Interviewer: The target is acylphosphatase, with the sequence MAAAAPSNSASGRDGSGSERQTVRASIRGVVQGVFYRAWTKETADSLGLDGWVRNLPDGSVEAVFSGPSSSVDQMLTLSKRGPKSARVEQVDVEPYKDDVGKGFEVKRGKY

The starting minibinder is QLPDPSEDPYEDIYLEFIKDLREALAAGGSGQAVFEKYEAKLDEMAKGHDSPMNIRLKAELDDMMREAVPRQAAAAQ

Modelled complex:
Amino acid sequence: MAAAAPSNSASGRDGSGSERQTVRASIRGVVQGVFYRAWTKETADSLGLDGWVRNLPDGSVEAVFSGPSSSVDQMLTLSKRGPKSARVEQVDVEPYKDDVGKGFEVKRGKY
Amino acid sequence: QLPDPSEDPYEDIYLEFIKDLREALAAGGSGQAVFEKYEAKLDEMAKGHDSPMNIRLKAELDDMMREAVPRQAAAAQ
């Protein structure tokens, strides 16, 4: 199998003192139609996070972030602002228990 | 309920632009040719009329150029 090896050899689990967390975020406000998902993927990739982001029918954005706790905390802080066109009014966060694949994915709507 | 997919092509442009801009800056360029390439793509999508989403993405691309290009320090006067 020609697996695409992770581009960095440093995983968030190498015992550098960082614990890991996986969270679900519910992001509300003017957050659709403003490139929030693309901004999220670019930012999560730059922080080395796994997870995904999607638009929900109620106008909110839902995301899962998984990785080193400090990187997830930074992502959540940045998510309160988002891209410049967004007006983020609320970010609710809870632990997320399901498996998360490698890499960060923008989920697109196809029922 | 399915999410509205009309944003999807603009998000693709957003991500492609950032990737290409970073490559141009790493090669020592200003990124101006990248900006012009994606501005032209957005103009083609608009077909002579700008939608709110097209206008917003043009503004985002312009802001990313201003933040990435070092010449902004010279314009601070």
């Amino acid at each position: 199998m020609a697996a695409a090896a992770p581009s960095n050899s440093a995983s968030g689990r190498d015992g550098s003192g960082s614990e890991r967390q996986t969270v679900r975020a519910s992001i509300r406000g003017v957050v659709q139609g403003v490139f929030y998902r693309a901004w999220t993927k670019e930012t999560a990739d730059s922080l080395g996070l796994d997870g995904w982001v999607r638009n929900l029918p109620d106008g909110s954005v839902e995301a899962v972030f998984s990785g080193p706790s400090s990187s997830v905390d930074q992502m959540l802080t940045l998510s309160k602002r988002g891209p410049k066109s967004a007006r983020v009014e609320q970010v609710d966060v809870e632990p997320y228990k399901d498996d998360v694949g490698k890499g960060f994915e923008v989920k697109r709507g196809k029922y | 309920q399915l999410p509205d997919p009309s944003e999807d092509p603009y998000e693709d442009i957003y991500l492609e632009f950032i990737k290409d801009l970073r490559e141009a800056l790493a090669a020592g360029g200003s990124g101006q040719a990248v900006f012009e390439k994606y501005e032209a793509k957005l103009d083609e999508m608009a077909k002579g009329h700008d939608s709110p989403m097209n206008i917003r993405l043009k503004a985002e691309l312009d802001d990313m150029m201003r933040e990435a290009v070092p010449r902004q320090a010279a314009a601070a006067q």

Designer: All structures and binding outcomes here are computed predictions, not laboratory measurements.

Interviewer: What happens with Glu60Ile and Pro70Val in the binder?

Designer: Glu60, in helix 3, rests against the target's Phe35 and hydrogen-bonds to its Ser85, while Pro70 has no steady target contact. The pair is predicted to bind far worse. No reliable pose emerges, so there are no new contacts to interpret, and neither substitution can be singled out.

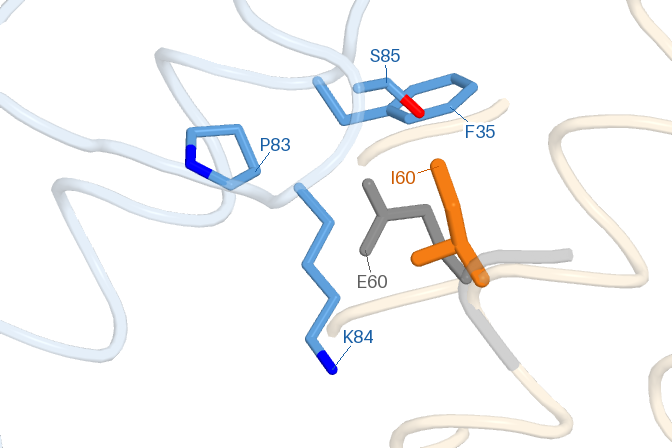
Glu60Ile is laid onto the earlier pose near the target's Phe35, Lys84 and Ser85, with the old side chain gray, the new one orange and target residues blue. Throughout, dashed lines are the polar contacts of just the one model drawn; the discussion ignores those that don't recur across predictions.

Interviewer: And Glu60Ile with Ile55Leu?

Designer: Ile55, also in helix 3, has no lasting contact with the target. Predicted affinity decreases sharply, again without a dependable pose. Both variants share Glu60Ile, but it never appears alone, so its own effect remains unclear.

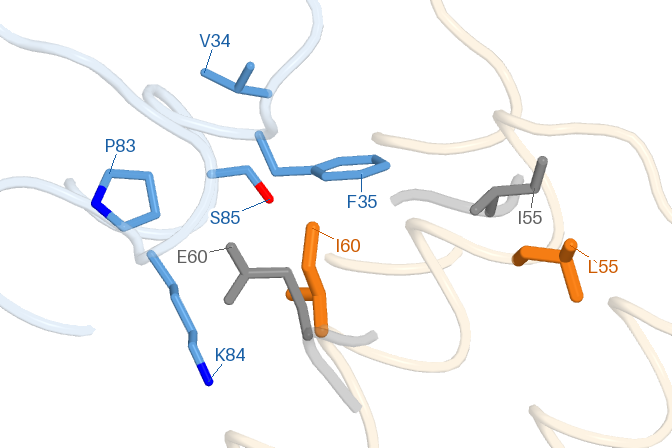
Glu60Ile and Ile55Leu are shown with the target's Val34, Phe35, Lys84 and Ser85.

Interviewer: What does Asp20Glu do?

Designer: Asp20 sits in helix 1 and does not engage the target. The variant is predicted to bind worse. Glu20 makes no steady contact either, although the binder's Glu7 trades packing on the target's Phe35 for a hydrogen bond to its Asn55. The contacts don't explain how one extra methylene causes this.

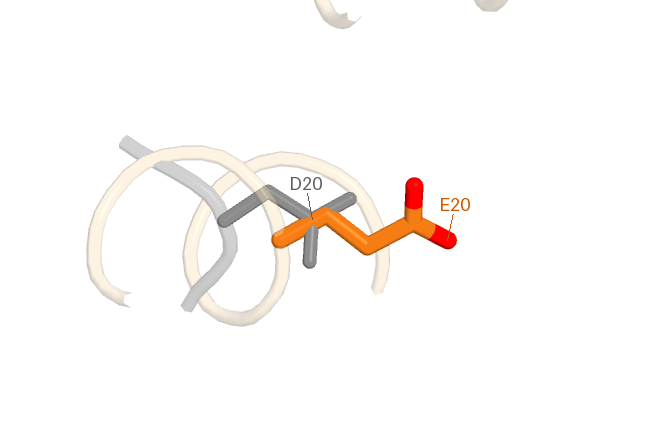
Asp20Glu is shown with no target residue close enough to draw.

Interviewer: How about Asp62Leu?

Designer: Asp62 is a helix 3 residue with no steady partner on the target. The substitution is predicted to stabilize the complex, and this becomes the best design so far. Leu62 has no partner either, but the pose shifts. The binder's Tyr14 leaves the target's Phe35 to pack against and hydrogen-bond with the target's Glu42, whose backbone also gains a hydrogen bond from the binder's Arg22. The binder's Leu2 and Glu7 give up some contact. Leucine favors helices more than aspartate does, so it may act through the binder's fold.

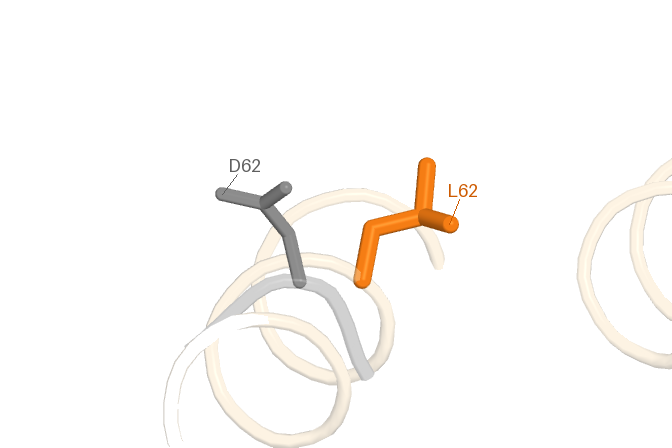
Asp62Leu is shown with the old binder laid onto the new pose and no target residue near enough to draw.

Interviewer: With Leu62 kept, what about Asp8Pro?

Designer: Asp8, early in helix 1, forms salt bridges with the target's Arg37 and Arg108 and lies against the latter. Here predicted affinity decreases steeply. Pro8 holds no steady contact, and its neighbor Glu7 loses its hold on the target's Gly33 and the backbone of Phe35. Removing a negative charge beside these arginines is probably costly, and proline's rigid ring may also reshape the start of the helix.

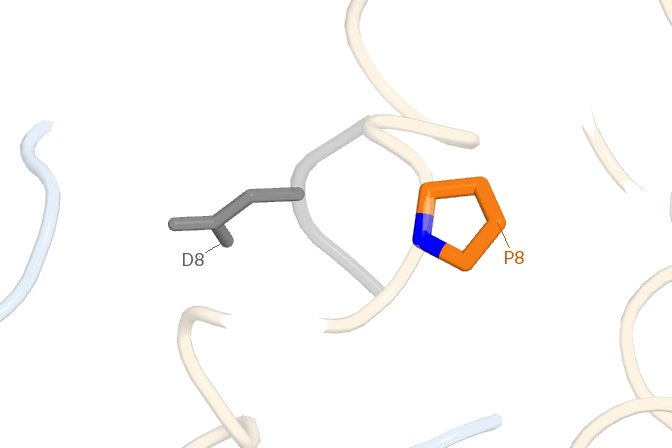
Asp8Pro is shown with the old binder laid onto the new pose and no target residue within drawing range.

Interviewer: Suppose Asp8Pro comes with Glu60Met.

Designer: That replaces both the aspartate facing the target's arginines and the glutamate touching its Phe35 and Ser85. The result is predicted to bind far worse than the best design so far. Met60 nestles against the target's Val34, Phe35 and Ser85, but the losses at binder positions 7 and 8 recur. Asp8Pro alone causes a large predicted drop, so this says little about methionine.

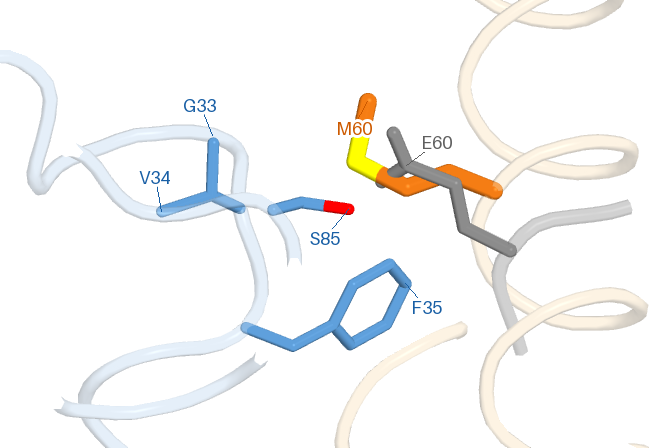
Glu60Met is shown beside the target's Gly33, Val34, Phe35 and Ser85.

Interviewer: What comes of Pro9Ala with Ile13Leu?

Designer: Both sit in helix 1 without steady target contacts. Predicted affinity increases, making this the best design so far. The new residues also stay off the target, and the binder's Glu7 even loses its hydrogen bond to the backbone of the target's Phe35, so contacts don't explain the gain. Alanine and leucine generally suit helices better than proline and isoleucine, which may help, though their contributions can't be separated.

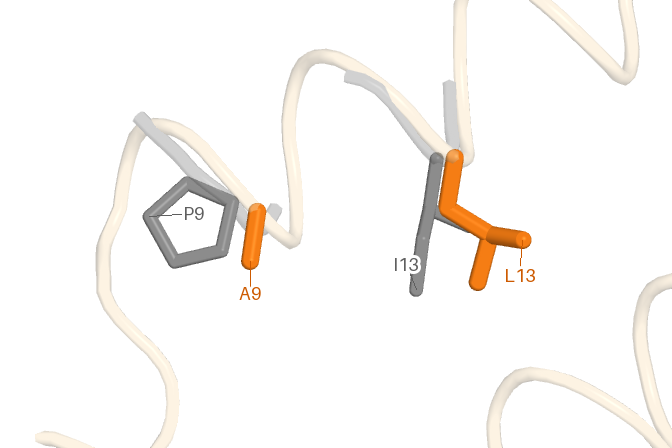
Pro9Ala and Ile13Leu are shown with no target residue close enough to draw.

Interviewer: Building on that, how do Tyr14Lys and Leu15Ile fare?

Designer: Tyr14 lies against the target's Ala38 and Glu42, hydrogen-bonding to the latter, and Leu15 touches the target's Ala38 and Lys41. Together the substitutions are predicted to destabilize the complex greatly. Lys14 forms a salt bridge with Glu42 and touches Phe35 and Ala38, while Ile15 additionally reaches the target's Val106. However, the binder's Asp8 and Glu11 lose their salt bridges to the target's Arg108. The new contacts apparently cannot make up for that disturbance, and either substitution could be responsible.

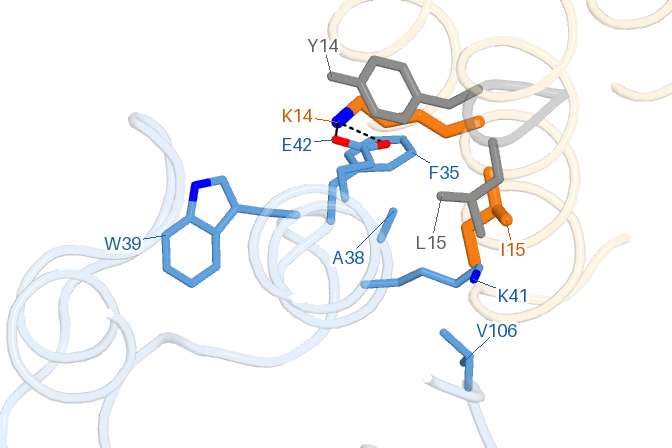
Tyr14Lys and Leu15Ile are shown with the target's Phe35, Ala38, Lys41, Glu42 and Val106.

Interviewer: What about Asp43Met?

Designer: The binder's Asp43, in helix 2, has no regular contact with the target. This variant is predicted to bind much worse. Met43 makes none either, yet the binder's Arg22 and Arg71 lose their bonds to the target's Glu42, and its Asp63 loses a salt bridge to the target's Lys84. Perhaps the substitution alters how the binder's helices sit together.

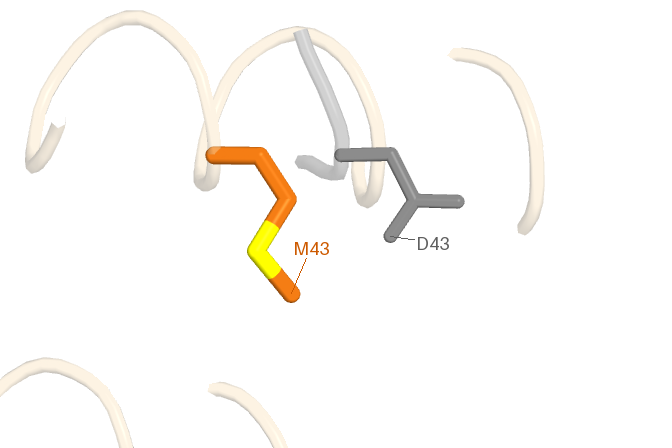
Asp43Met is shown with no target residue near enough to draw.

Interviewer: And Ile18Met?

Designer: Ile18, in helix 1, presses against the target's Glu42. Predicted affinity decreases by a wide margin. Met18 still touches Glu42, but the binder's Tyr14, Arg22 and Arg71 all lose polar bonds to it. Isoleucine's compact, branched shape may support that arrangement better than a long, flexible chain does.

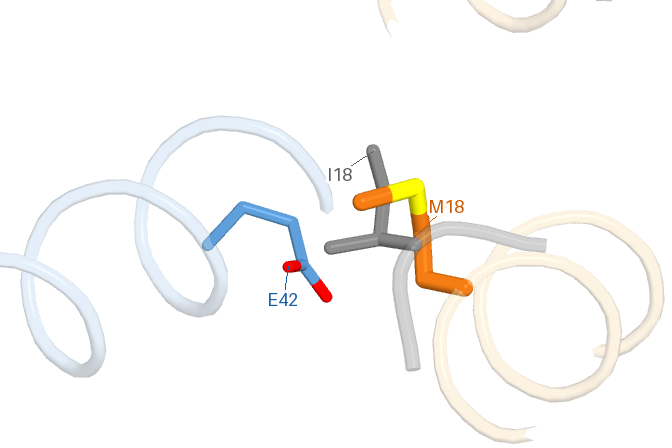
Ile18Met is shown beside the target's Glu42.

Interviewer: What happens with Glu67Met and Arg71His?

Designer: Both old residues form salt bridges from helix 3, Glu67 with the target's Lys84 and Arg71 with its Glu42. The pair is predicted to destabilize the complex severely. Neither replacement keeps a steady contact, and the binder's Gln72 loses its hydrogen bond to Glu42. Lost charge pairing is the likely cause, since methionine is neutral and histidine is short and mostly uncharged.

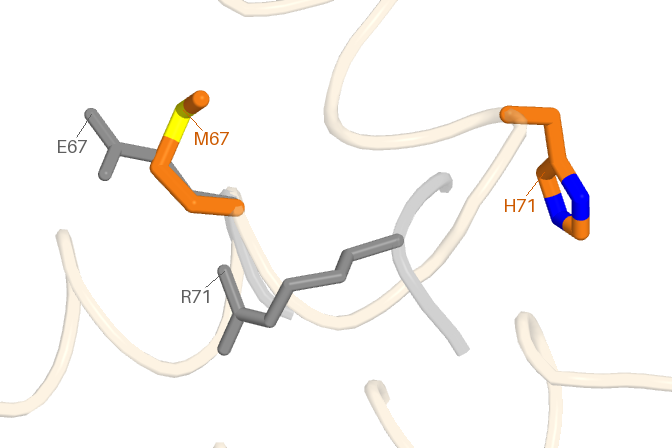
Glu67Met and Arg71His are shown with the old binder laid onto the new pose and no target residue within drawing range.

Interviewer: How do Leu15Val and Glu60Leu turn out?

Designer: Leu15 touches the target's Ala38 and Lys41, and Glu60 its Phe35 and Ser85. This combination is predicted to bind far worse. Val15 reaches only Lys41, while Leu60 sits against the target's Val34 and Phe35 without touching Ser85. Valine may be too short to cover Ala38, but the change at position 60 could matter too.

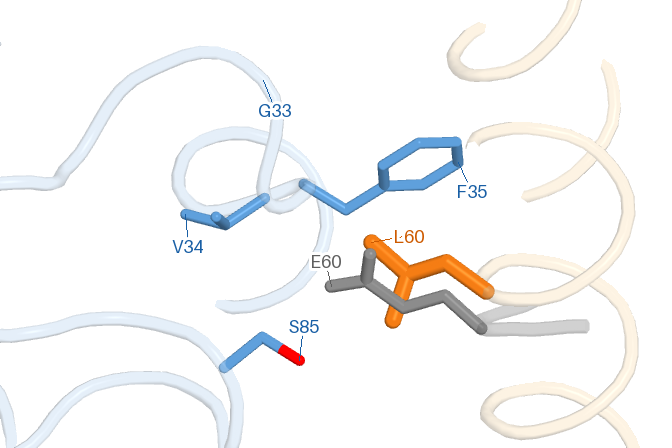
Glu60Leu is shown with the target's Gly33, Val34, Phe35 and Ser85.

Interviewer: What about Pro5Leu with Glu60Ile?

Designer: Pro5 lies in the binder's opening loop with no steady target contact, and Glu60 still touches the target's Phe35 and hydrogen-bonds to its Ser85. Predicted affinity increases, and this becomes the best design so far. Ile60 packs against both residues. The binder's Glu7 gains hydrogen bonds to the target's backbone at Val34 and Phe35, and Glu11 gains one at Arg37. Removing proline may let the start of helix 1 settle, and isoleucine suits an aromatic neighbor, but neither change is isolated. Given its earlier appearances, Glu60Ile seems to depend on the surrounding sequence.

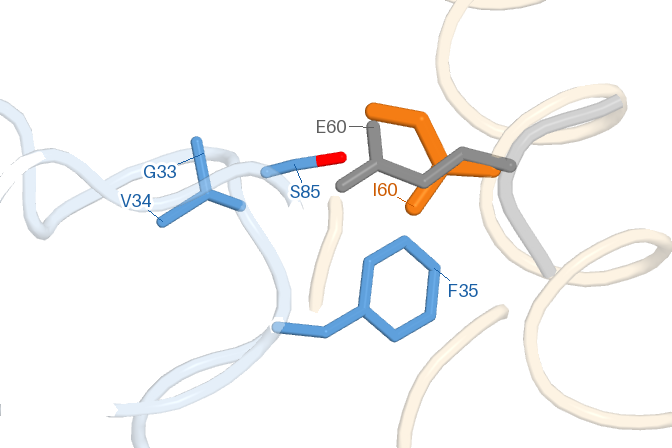
Glu60Ile is shown beside the target's Gly33, Val34, Phe35 and Ser85.

Interviewer: From there, what do Ile18Thr and Leu61His do?

Designer: Ile18 rests on the target's Glu42, and Leu61, in helix 3, on its Phe35. The variant is predicted to bind worse. Both contacts survive, Thr18 adds a hydrogen bond to Glu42, and the binder's Tyr14 shifts from Glu42 toward Phe35. The binder's Arg22 swaps its bond to the Glu42 backbone for a salt bridge. As with Met18, the arrangement around Glu42 changes, although a more polar residue against Phe35 could also be the cost.

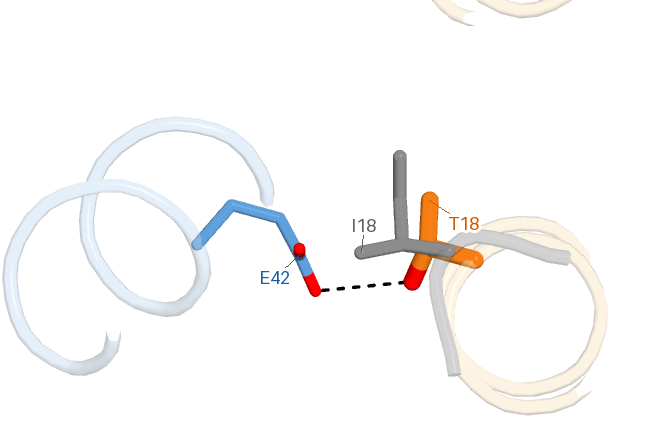
Ile18Thr is shown next to the target's Glu42.

Interviewer: And Arg71Tyr?

Designer: Arg71 pairs with the target's Glu42. The substitution is predicted to destabilize the complex. Tyr71 finds no steady contact and nothing else changes notably, which suggests that the salt bridge itself contributes.

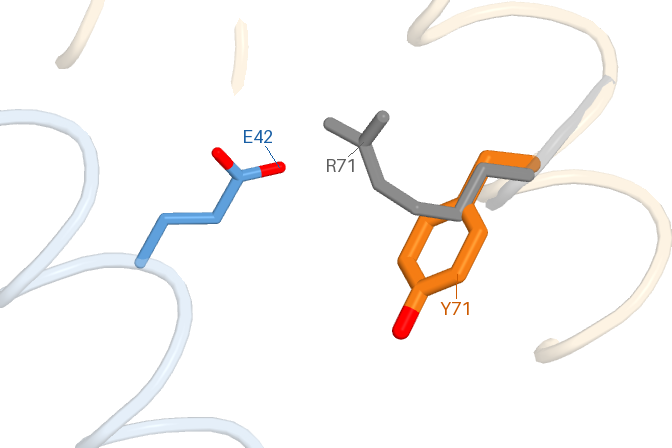
Arg71Tyr is shown with the target's Glu42.

Interviewer: How about Glu11Leu with Arg71Lys?

Designer: Glu11, in helix 1, packs against the target's Phe35, Arg37 and Ala38, hydrogen-bonds to the backbone of Arg37 and Ala38, and forms salt bridges with Arg37 and Arg108. Arg71 bridges to the target's Glu42. Predicted affinity decreases drastically. Leu11 touches only the target's Ala38 and Val106, and the binder's Asp8 loses its bridge to Arg108, despite some new contacts elsewhere. Lys71 keeps the charge but not the contact, perhaps for lack of reach. Leucine cannot supply glutamate's polar bonds, though both substitutions may contribute.

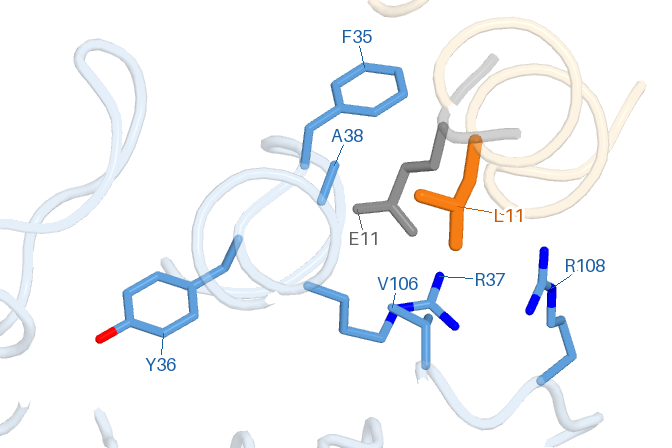
Glu11Leu is shown with the target's Phe35, Arg37, Ala38, Val106 and Arg108.

Interviewer: Which design is best overall?

Designer: The one carrying Pro5Leu, Pro9Ala, Ile13Leu, Glu60Ile and Asp62Leu. It is predicted to bind far better than the start, with a confidently modelled interface. Its sequence is QLPDLSEDAYEDLYLEFIKDLREALAAGGSGQAVFEKYEAKLDEMAKGHDSPMNIRLKAILLDMMREAVPRQAAAAQ

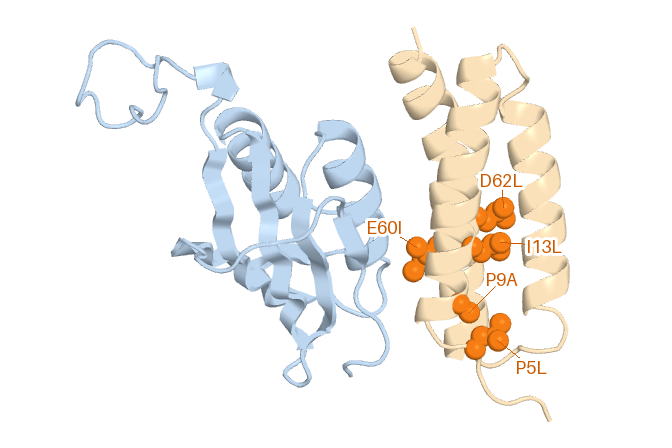
The final complex is shown with the target pale blue, the binder pale orange and the side chains that differ from the start as orange spheres.

Interviewer: What does this target want from a binder?

Designer: The predictions favor acidic residues early in helix 1. The binder's Glu7, Asp8, Glu11 and Asp12 meet the target's Arg37 or Arg108, and Glu7 and Glu11 also hydrogen-bond to its backbone between Gly33 and Ala38.

The target's Phe35 is surrounded by aromatic and nonpolar side chains from the binder's Tyr10, Leu57, Ile60, Leu61 and Met64, while Leu15 covers the target's Ala38 and Lys41. Around the target's Glu42, the predictions favor isoleucine at binder position 18, hydrogen-bond donors at 14, 22 and 72, and arginine at 71. The target's Lys84 is met by acidic residues at binder positions 63 and 67.

The predictions argue against proline at position 8, methionine at 18, and trading established salt bridges for nonpolar side chains. Away from the interface, helix-friendly residues accompany the predicted gains, but Asp20Glu and Asp43Met show that a position without target contacts is not automatically safe to change.